The target is a bacterial carrier domain-containing protein, or possibly one domain of it: MDSNQVADVVIAEICATVPELSQREITRAHSMAELGVDSIERSEIILASMERLGLKIPMVQLHGPRTIGELADLLHAKLGG

The starting binder is a nanobody of 120 residues: QLQLVESGGGLVQAGGSMRLSCAASGTIIRYIMGWHRQAPGKQRELVARILRRRIKYDDSVKGRFTISRDNTKNTVYLQMNSLKVEDTAVYYCAAADILYMVGFDDFDYWGQGTQVTVSS

In silico complex, binder last:
Amino acid sequence: MDSNQVADVVIAEICATVPELSQREITRAHSMAELGVDSIERSEIILASMERLGLKIPMVQLHGPRTIGELADLLHAKLGG
Amino acid sequence: QLQLVESGGGLVQAGGSMRLSCAASGTIIRYIMGWHRQAPGKQRELVARILRRRIKYDDSVKGRFTISRDNTKNTVYLQMNSLKVEDTAVYYCAAADILYMVGFDDFDYWGQGTQVTVSS
Repeated sequence: MDSNQVADVVIAEICATVPELSQREITRAHSMAELGVDSIERSEIILASMERLGLKIPMVQLHGPRTIGELADLLHAKLGG
Repeated sequence: QLQLVESGGGLVQAGGSMRLSCAASGTIIRYIMGWHRQAPGKQRELVARILRRRIKYDDSVKGRFTISRDNTKNTVYLQMNSLKVEDTAVYYCAAADILYMVGFDDFDYWGQGTQVTVSS
């Protein structure tokens, strides 16, 4: 699974958690905060994404990325790791 | 230090209904809340968990049990309908701070449990 496929998982979980965003084009360049995703929703999305990816990483290690692409790159690095 | 106290358990006939409550000692808005159960001689198993918008049920209770939360009362509920003898167990309320979770089933805070007994 490459980093773009990881980003697709994150975007799918964004749409599942915040259905209002499912009609919008969401890309790696977008930030969840700028899309109106609050911090609890962000945590929910990340937990669900990790579940699909088979990752178990403490949430405190995942607060740094701002964009979806940065988050996907971090998650992808943990898969290779 | 979140403290959890369950209530509402007891004896019920098969086919009946029962609602469990879990009172928390503080705000629960940032916690994943869950109900687990442990039947005699069995391992403790997840029944249901709820975060803000995500709810998961064990397959054995889907369609019969409903988890809900009231963040203003810091209370979580488990509505149990169409109860079966195999639902007999001690039911535990559980919580995890989302910042320190490693996975959805990694709960840090547990109540004392409430017995639910379903008679045929």

Residues are numbered sequentially along each chain, not by an antibody scheme. Every structure and outcome here is a computed prediction, untested by experiment.

The site combines acidic target residues (Asp38, Glu41, Glu44, Glu51) with nonpolar ones (Ile40, Leu47, Ala48) and a stretch running from Lys56 to Val60. The binder's CDR2 loop faces the acidic part with Arg49, Leu51, Arg52, Arg53 and Arg54, while its CDR3 loop brings Ile98, Met101, Val102 and Phe104 to the more hydrophobic part. Each mutant is made from, and compared with, the best binder so far, called the parent.

What does R53K/I98L do? Binder Arg53 forms a salt bridge with target Glu20 and hydrogen bonds with Thr17 and Glu44, while Ile98 rests against target Ser43 and Leu47. The mutant ranks about level with the parent, which stays. Lys53 only grazes target Glu44 and Leu98 keeps just Ser43, suggesting that the lost contacts are dispensable here.

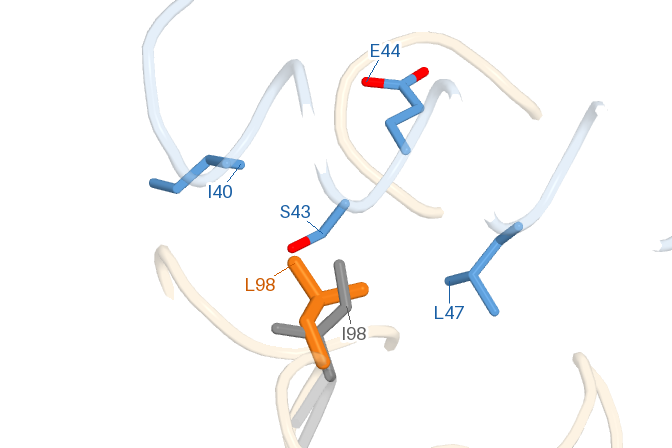
I98L beside target Ser43 and Leu47, with the old side chain in gray, the new one in orange and target residues in blue. Dashes in these pictures mark polar contacts in a single prediction; only those that persist from model to model count as bonds in the text.

How does R30V/R52Y fare? Binder Arg30, in CDR1, brushes target Ile40, and Arg52 pairs with target Asp38 and leans on Glu41. Predicted binding is essentially unchanged, and neither change is kept. Val30 has no steady partner, but Tyr52 lies against target Ile40 and Glu41 and makes a backbone hydrogen bond to Glu44, perhaps offsetting the lost salt bridge.

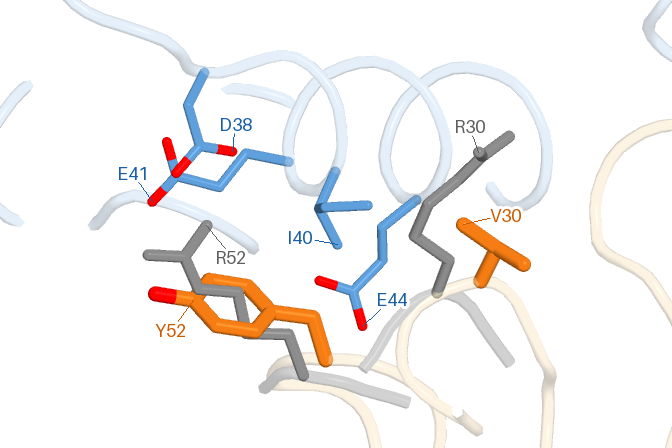
R52Y and R30V with target Asp38, Ile40, Glu41 and Glu44.

What happens with L51G? The binder's Leu51 sits against target Glu44. This mutant ranks far lower and is dropped. It cannot be placed on the target with confidence. Glycine removes the side chain and frees the backbone, so the leucine may both fill space and steady CDR2.

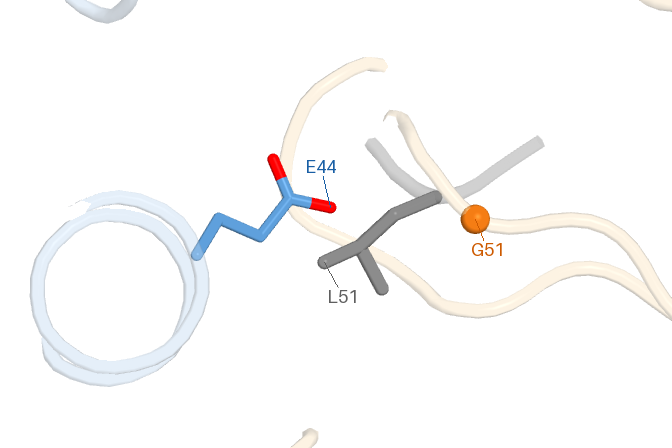
L51G next to target Glu44.

What about I29S/F104Y? Binder Ile29 skims target Ile40, and Phe104 covers target Leu47, Ala48 and Glu51. The ranking hardly moves, so the parent stands. Ser29 is just as peripheral, and Tyr104 still meets target Leu47 and Glu51, so either aromatic ring seems to serve.

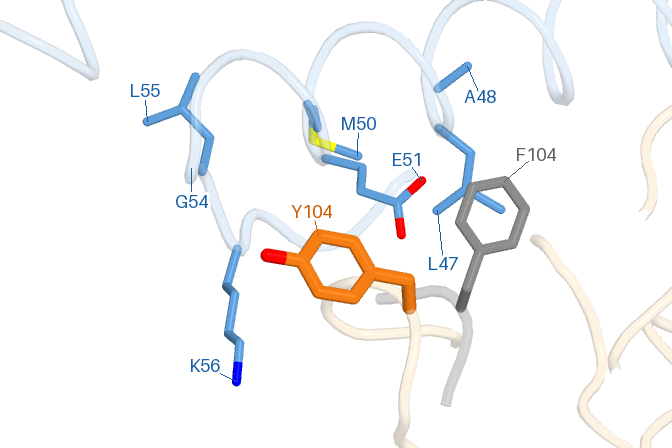
F104Y among target Leu47, Ala48, Met50 and Glu51.

What comes of L99F? Leu99, in the binder's CDR3, makes only glancing contact with target Met59. The mutant is predicted to bind more tightly and becomes the parent. Phe99 lies against target His63 and makes a backbone hydrogen bond to it, while binder Tyr100 gains contact with target Val60. The larger side chain probably reaches surface that leucine leaves uncovered.

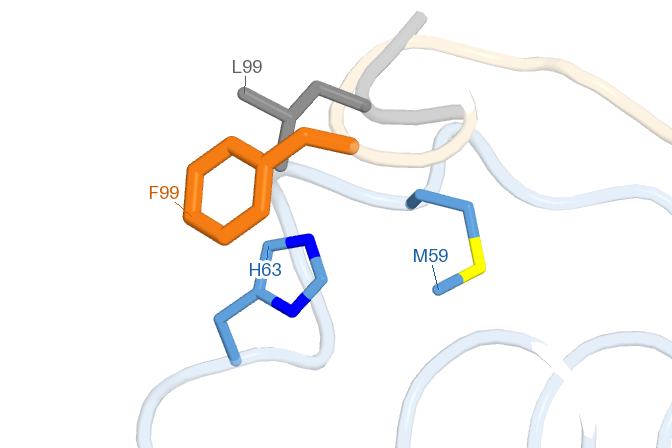
L99F with target Met59 and His63.

How does R30T/R53K compare? Binder Arg30 lightly touches target Ile40, while Arg53 bonds to the backbone of target Thr17 and pairs with Glu20 and Glu41. Predicted binding is stronger, and both changes carry forward. Thr30 and Ile98 now nestle against target Ile40, Lys53 has no steady contact, and binder Arg52 switches its salt bridge from target Asp38 to Glu44. Better cover of the nonpolar Ile40 may help, but neither change is tested alone.

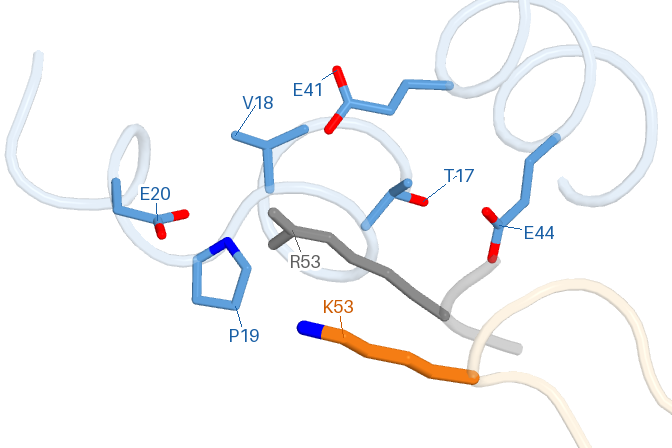
R53K near target Thr17, Glu20, Glu41 and Glu44.

What is the effect of D105Y? The binder's Asp105 forms a salt bridge with the target's Lys56. The mutant is predicted to bind more weakly and is set aside. Tyr105 merely grazes target Glu51, so the likely cost is a charge pair lost with little in return.

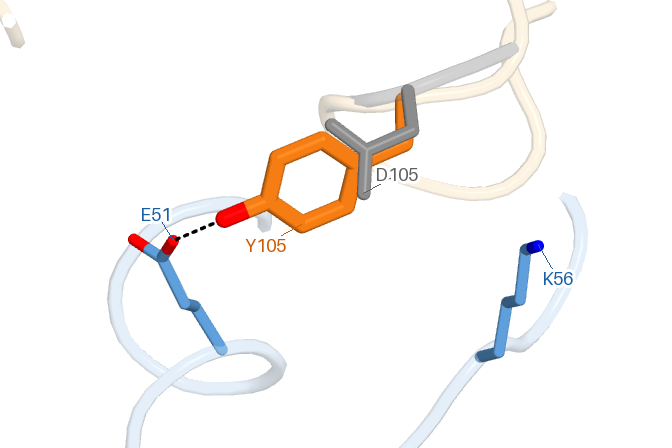
D105Y with target Glu51 and Lys56.

Where does F99G rank? In this parent, binder Phe99 lies across target Ser39, Ile40 and Ser43. The mutant ranks far lower, so phenylalanine stays. Gly99 hardly reaches target Met59 and Val60, and binder Thr30 and Ile98 both let go of target Ile40. A sizeable side chain here appears to support the neighboring contacts as well as its own.

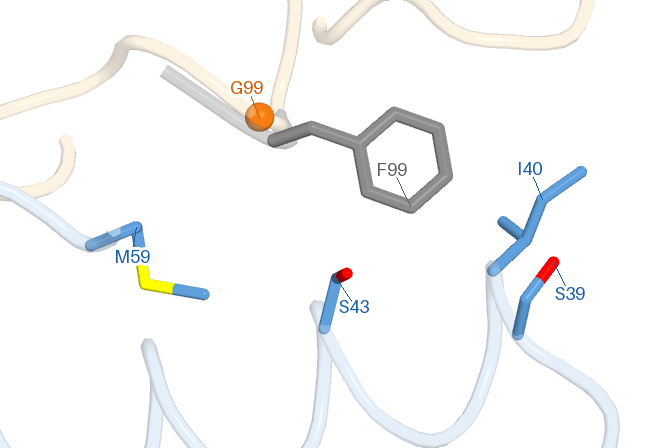
F99G with target Ser39, Ile40, Ser43 and Met59.

What follows from L51I/F104P? Binder Leu51 contacts target Glu44, and Phe104 contacts target Leu47 and Glu51. Predicted binding is about the same, and the parent is retained. Ile51 keeps its partner, while Pro104 holds only target Glu51. Binder Arg52 returns to target Asp38 and Lys53 meets target Glu41, shifts that may make up for losing the aromatic ring.

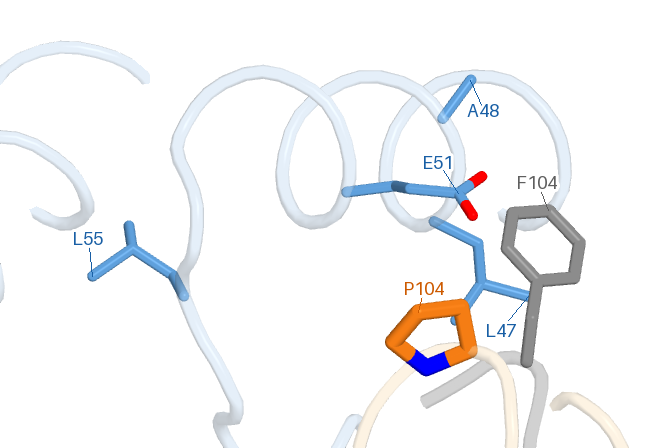
F104P beside target Leu47, Ala48, Glu51 and Leu55.

And R54L/F99M? Binder Arg54 forms salt bridges with target Glu13 and Glu44, hydrogen bonds to Thr17 and touches Ala48. Binder Phe99 covers target Ser39, Ile40 and Ser43. The mutant ranks higher and takes over as parent.

Leu54 rests on target Glu44 and makes a backbone hydrogen bond to it. Met99 settles against target Met59 and Val60, bonding backbone to backbone with both, and binder Arg52 regains target Asp38. Flexible methionine may let CDR3 lie closer along that stretch. Exposed salt bridges often contribute little because water competes for the charges, which could explain why Arg54 can go. This pair alone does not show how the credit divides.

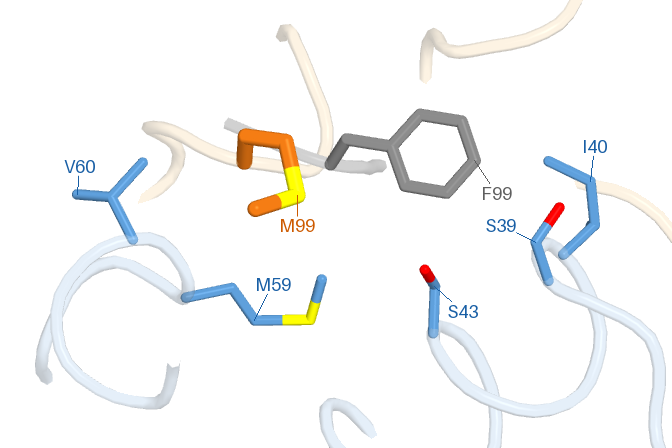
F99M with target Ser39, Ile40, Ser43, Met59 and Val60.

What does R52S/M99L bring? Binder Arg52 pairs with target Asp38 and touches Ile40, and Met99 lies along target Met59 and Val60. Predicted binding is much weaker, and the parent stays. Both new residues keep the backbone hydrogen bonds at their positions, but the salt bridge and close packing disappear. Backbone bonds alone seem insufficient, though either change could be responsible.

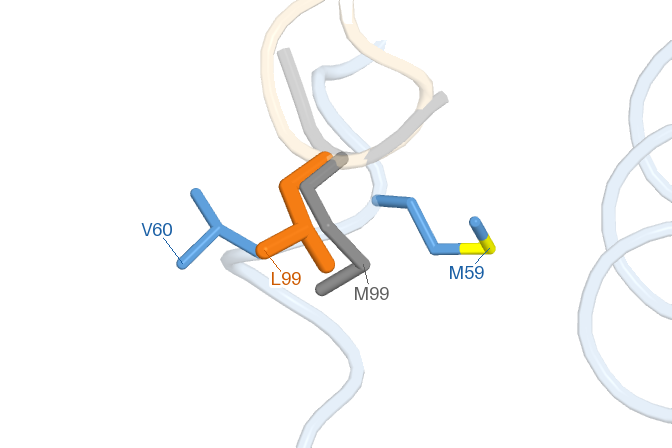
M99L beside target Met59 and Val60.

How does L54R/F104P turn out? Binder Leu54 sits on target Glu44, and Phe104 on target Leu47 and Glu51. The mutant ranks far lower and is discarded. Arg54 recovers bonds to target Glu13 and Thr17, yet Pro104 loses target Leu47, and Met99 parts from target Met59, whose backbone now bonds to binder Met101. The added polar contacts apparently cannot make up for a shifted CDR3.

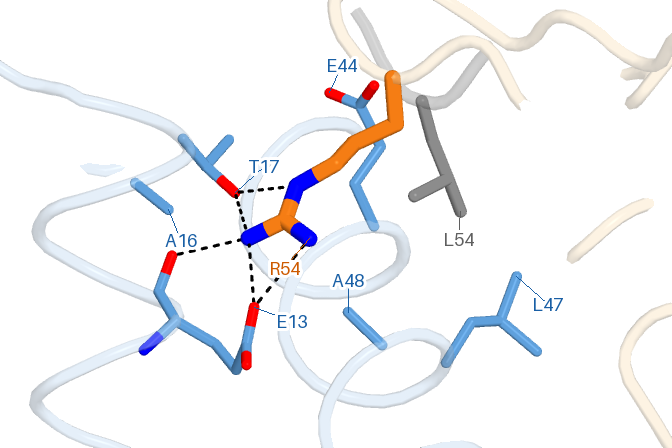
L54R among target Glu13, Thr17, Glu44 and Ala48.

What if the pair is L51I/L54R? Binder Leu51 touches target Ile40 and Glu44, and Leu54 also meets that glutamate. This mutant is predicted to bind much more weakly and is not kept. Ile51 misses target Ile40, and Arg54 trades target Glu44 for Glu13, Thr17 and Ala48. Binder Lys56 loses its salt bridge to target Glu51, and Met99 its backbone bond to target Met59. Both returns to arginine fare badly, which points toward leucine at 54, although each includes a second change.

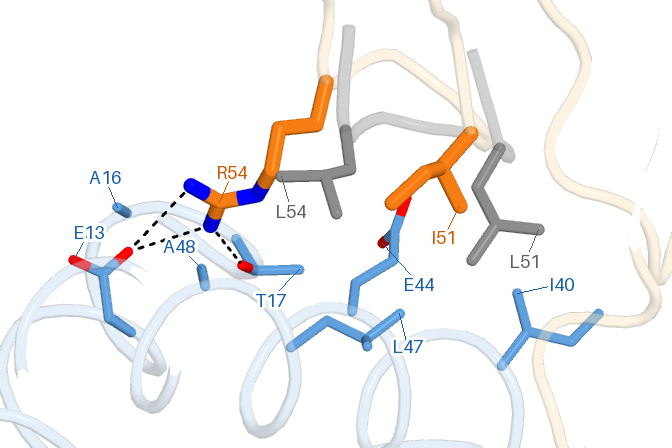
L54R and L51I with target Glu13, Thr17, Ile40 and Glu44.

What results from F104P/D105Y? Binder Phe104 spans target Leu47 and Glu51, while Asp105 now only brushes target Lys56. The ranking is far lower, leaving the parent in place. Tyr105 hydrogen bonds to target Glu51, but Pro104 scarcely reaches target Leu47, and Met99 separates from target Met59. The new bond probably does not repay the lost hydrophobic contact.

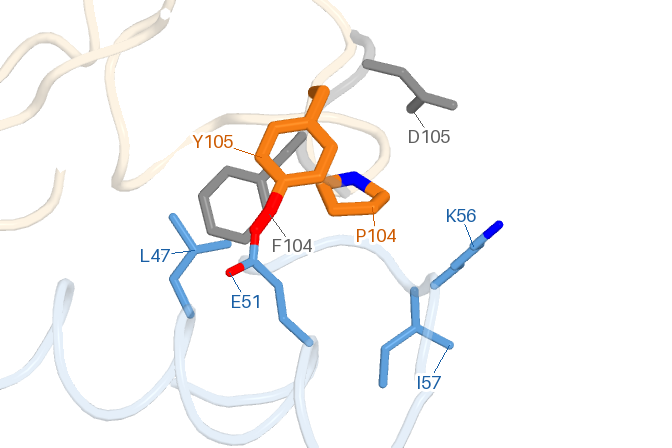
F104P and D105Y near target Leu47, Glu51 and Lys56, with the old binder laid onto the new pose.

How does M99F/F104P do? Binder Met99 holds target Met59 and Val60, and Phe104 covers target Leu47 and Glu51. Predicted binding is weaker, so neither change stays. Phe99 turns to target Ser39 and His63, and Pro104 keeps only target Glu51. Binder Met101 picks up target Leu47 and Met59, which may partly cushion those losses.

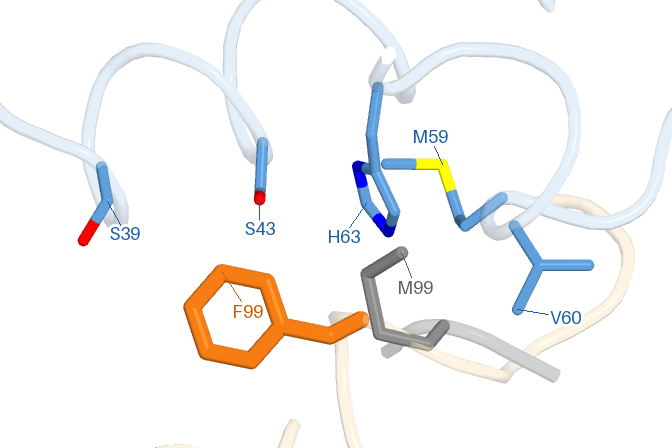
M99F with target Ser39, Met59, Val60 and His63.

What about M99F/D105Y? Binder Met99 is paired with target Met59 and Val60, and Asp105 is at the edge of target Lys56. The mutant ranks far lower than the parent, which remains. Phe99 touches target Ser39 instead, and Tyr105 takes over target Leu47 from Phe104. Binder Val102 also leaves target Ile57 and Pro58, suggesting that the pair unseats much of CDR3.

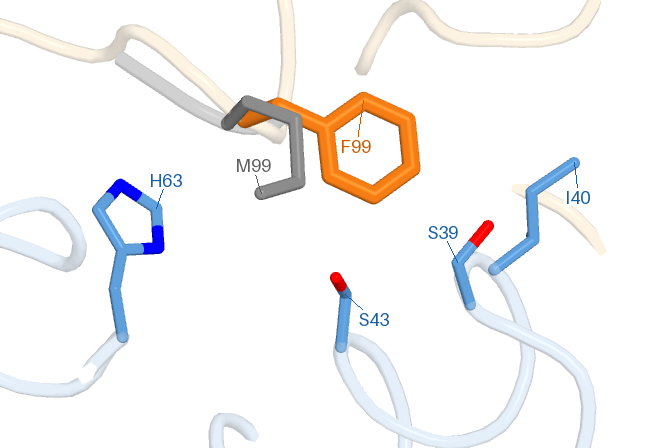
M99F near target Ser39, Ile40, Ser43 and His63, with the old binder laid onto the new pose.

What happens with R52S/F104Y? Binder Arg52 engages target Asp38, Ile40 and Glu44, and Phe104 rests on target Leu47 and Glu51. Much weaker binding is predicted, and the mutant is dropped. Ser52 retains only the backbone bond to target Glu44, whereas Tyr104 keeps both partners and adds target Met50. Binder Leu51 and Ile98 lose target Ile40 and Leu47, respectively. Since tyrosine at 104 is tolerated in an earlier parent, serine is the likelier cause.

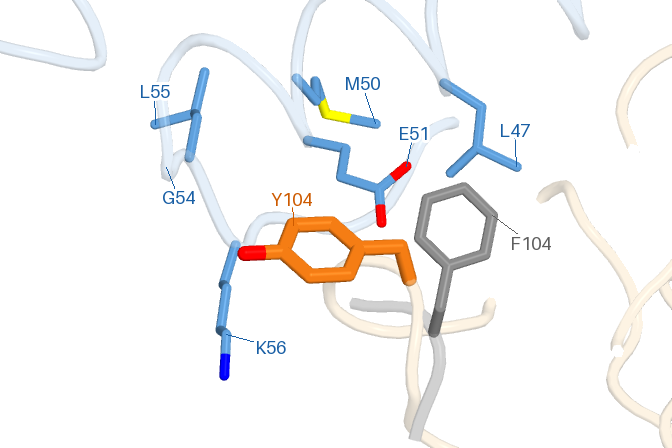
F104Y among target Leu47, Met50, Glu51 and Lys56.

Where does L54V/I98T land? Binder Leu54 lies against target Glu44, and Ile98 against target Leu47. The mutant ranks far lower and is not adopted. No reliable placement emerges, so contacts cannot explain the result. A shorter side chain at 54 and a more polar one at 98 might loosen both loops at once.

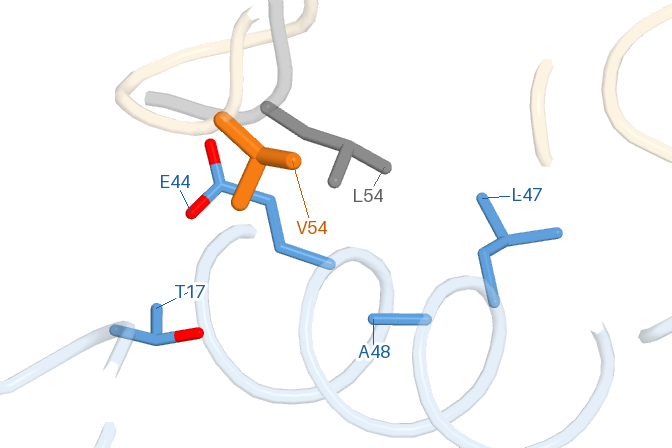
L54V with target Thr17, Glu44, Leu47 and Ala48.

The best design overall carries R30T/R53K/R54L/L99M, ranks far higher than the start and has a confidently predicted interface: QLQLVESGGGLVQAGGSMRLSCAASGTIITYIMGWHRQAPGKQRELVARILRKLIKYDDSVKGRFTISRDNTKNTVYLQMNSLKVEDTAVYYCAAADIMYMVGFDDFDYWGQGTQVTVSS

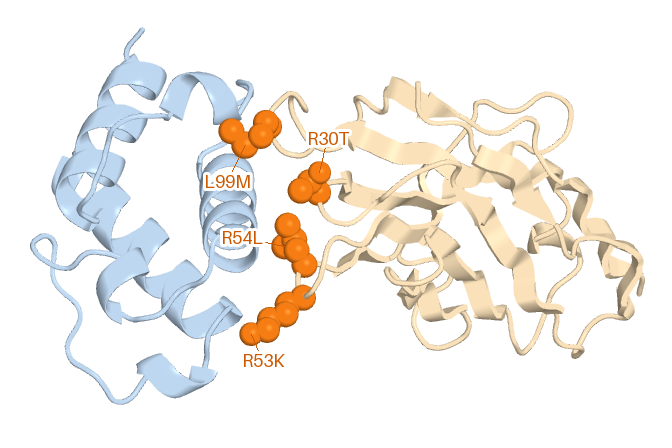
The final complex, with the target in pale blue, the binder in pale orange and side chains that differ from the start as orange spheres.

What, then, does this target want from a binder? The predictions favor a CDR2 that mixes positive charge with nonpolar bulk. Binder Arg49 and Lys56 pair with target Glu51, Arg52 with target Asp38 and Lys53 with target Glu41, while Leu51 and Leu54 sit against target Glu44. Position 52 seems to need size more than charge, since tyrosine is tolerated in the starting background and both serine mutants rank far lower.

In CDR3, the predictions favor hydrophobic side chains: Ile98 and an aromatic residue at 104 over target Leu47, Val102 along target Lys56 to Pro58, and Tyr100 on target Val60. Position 99 needs a substantial side chain, and in the company of Leu54 the preference is for methionine, with its backbone bonded to target Met59 and Val60.

The clearest things to avoid in the binder are glycine at 51 or 99 and tyrosine at 105, each tested alone. Paired changes also argue against serine at 52, a return to arginine at 54, the combination L54V/I98T and, once Met99 is in place, proline at 104.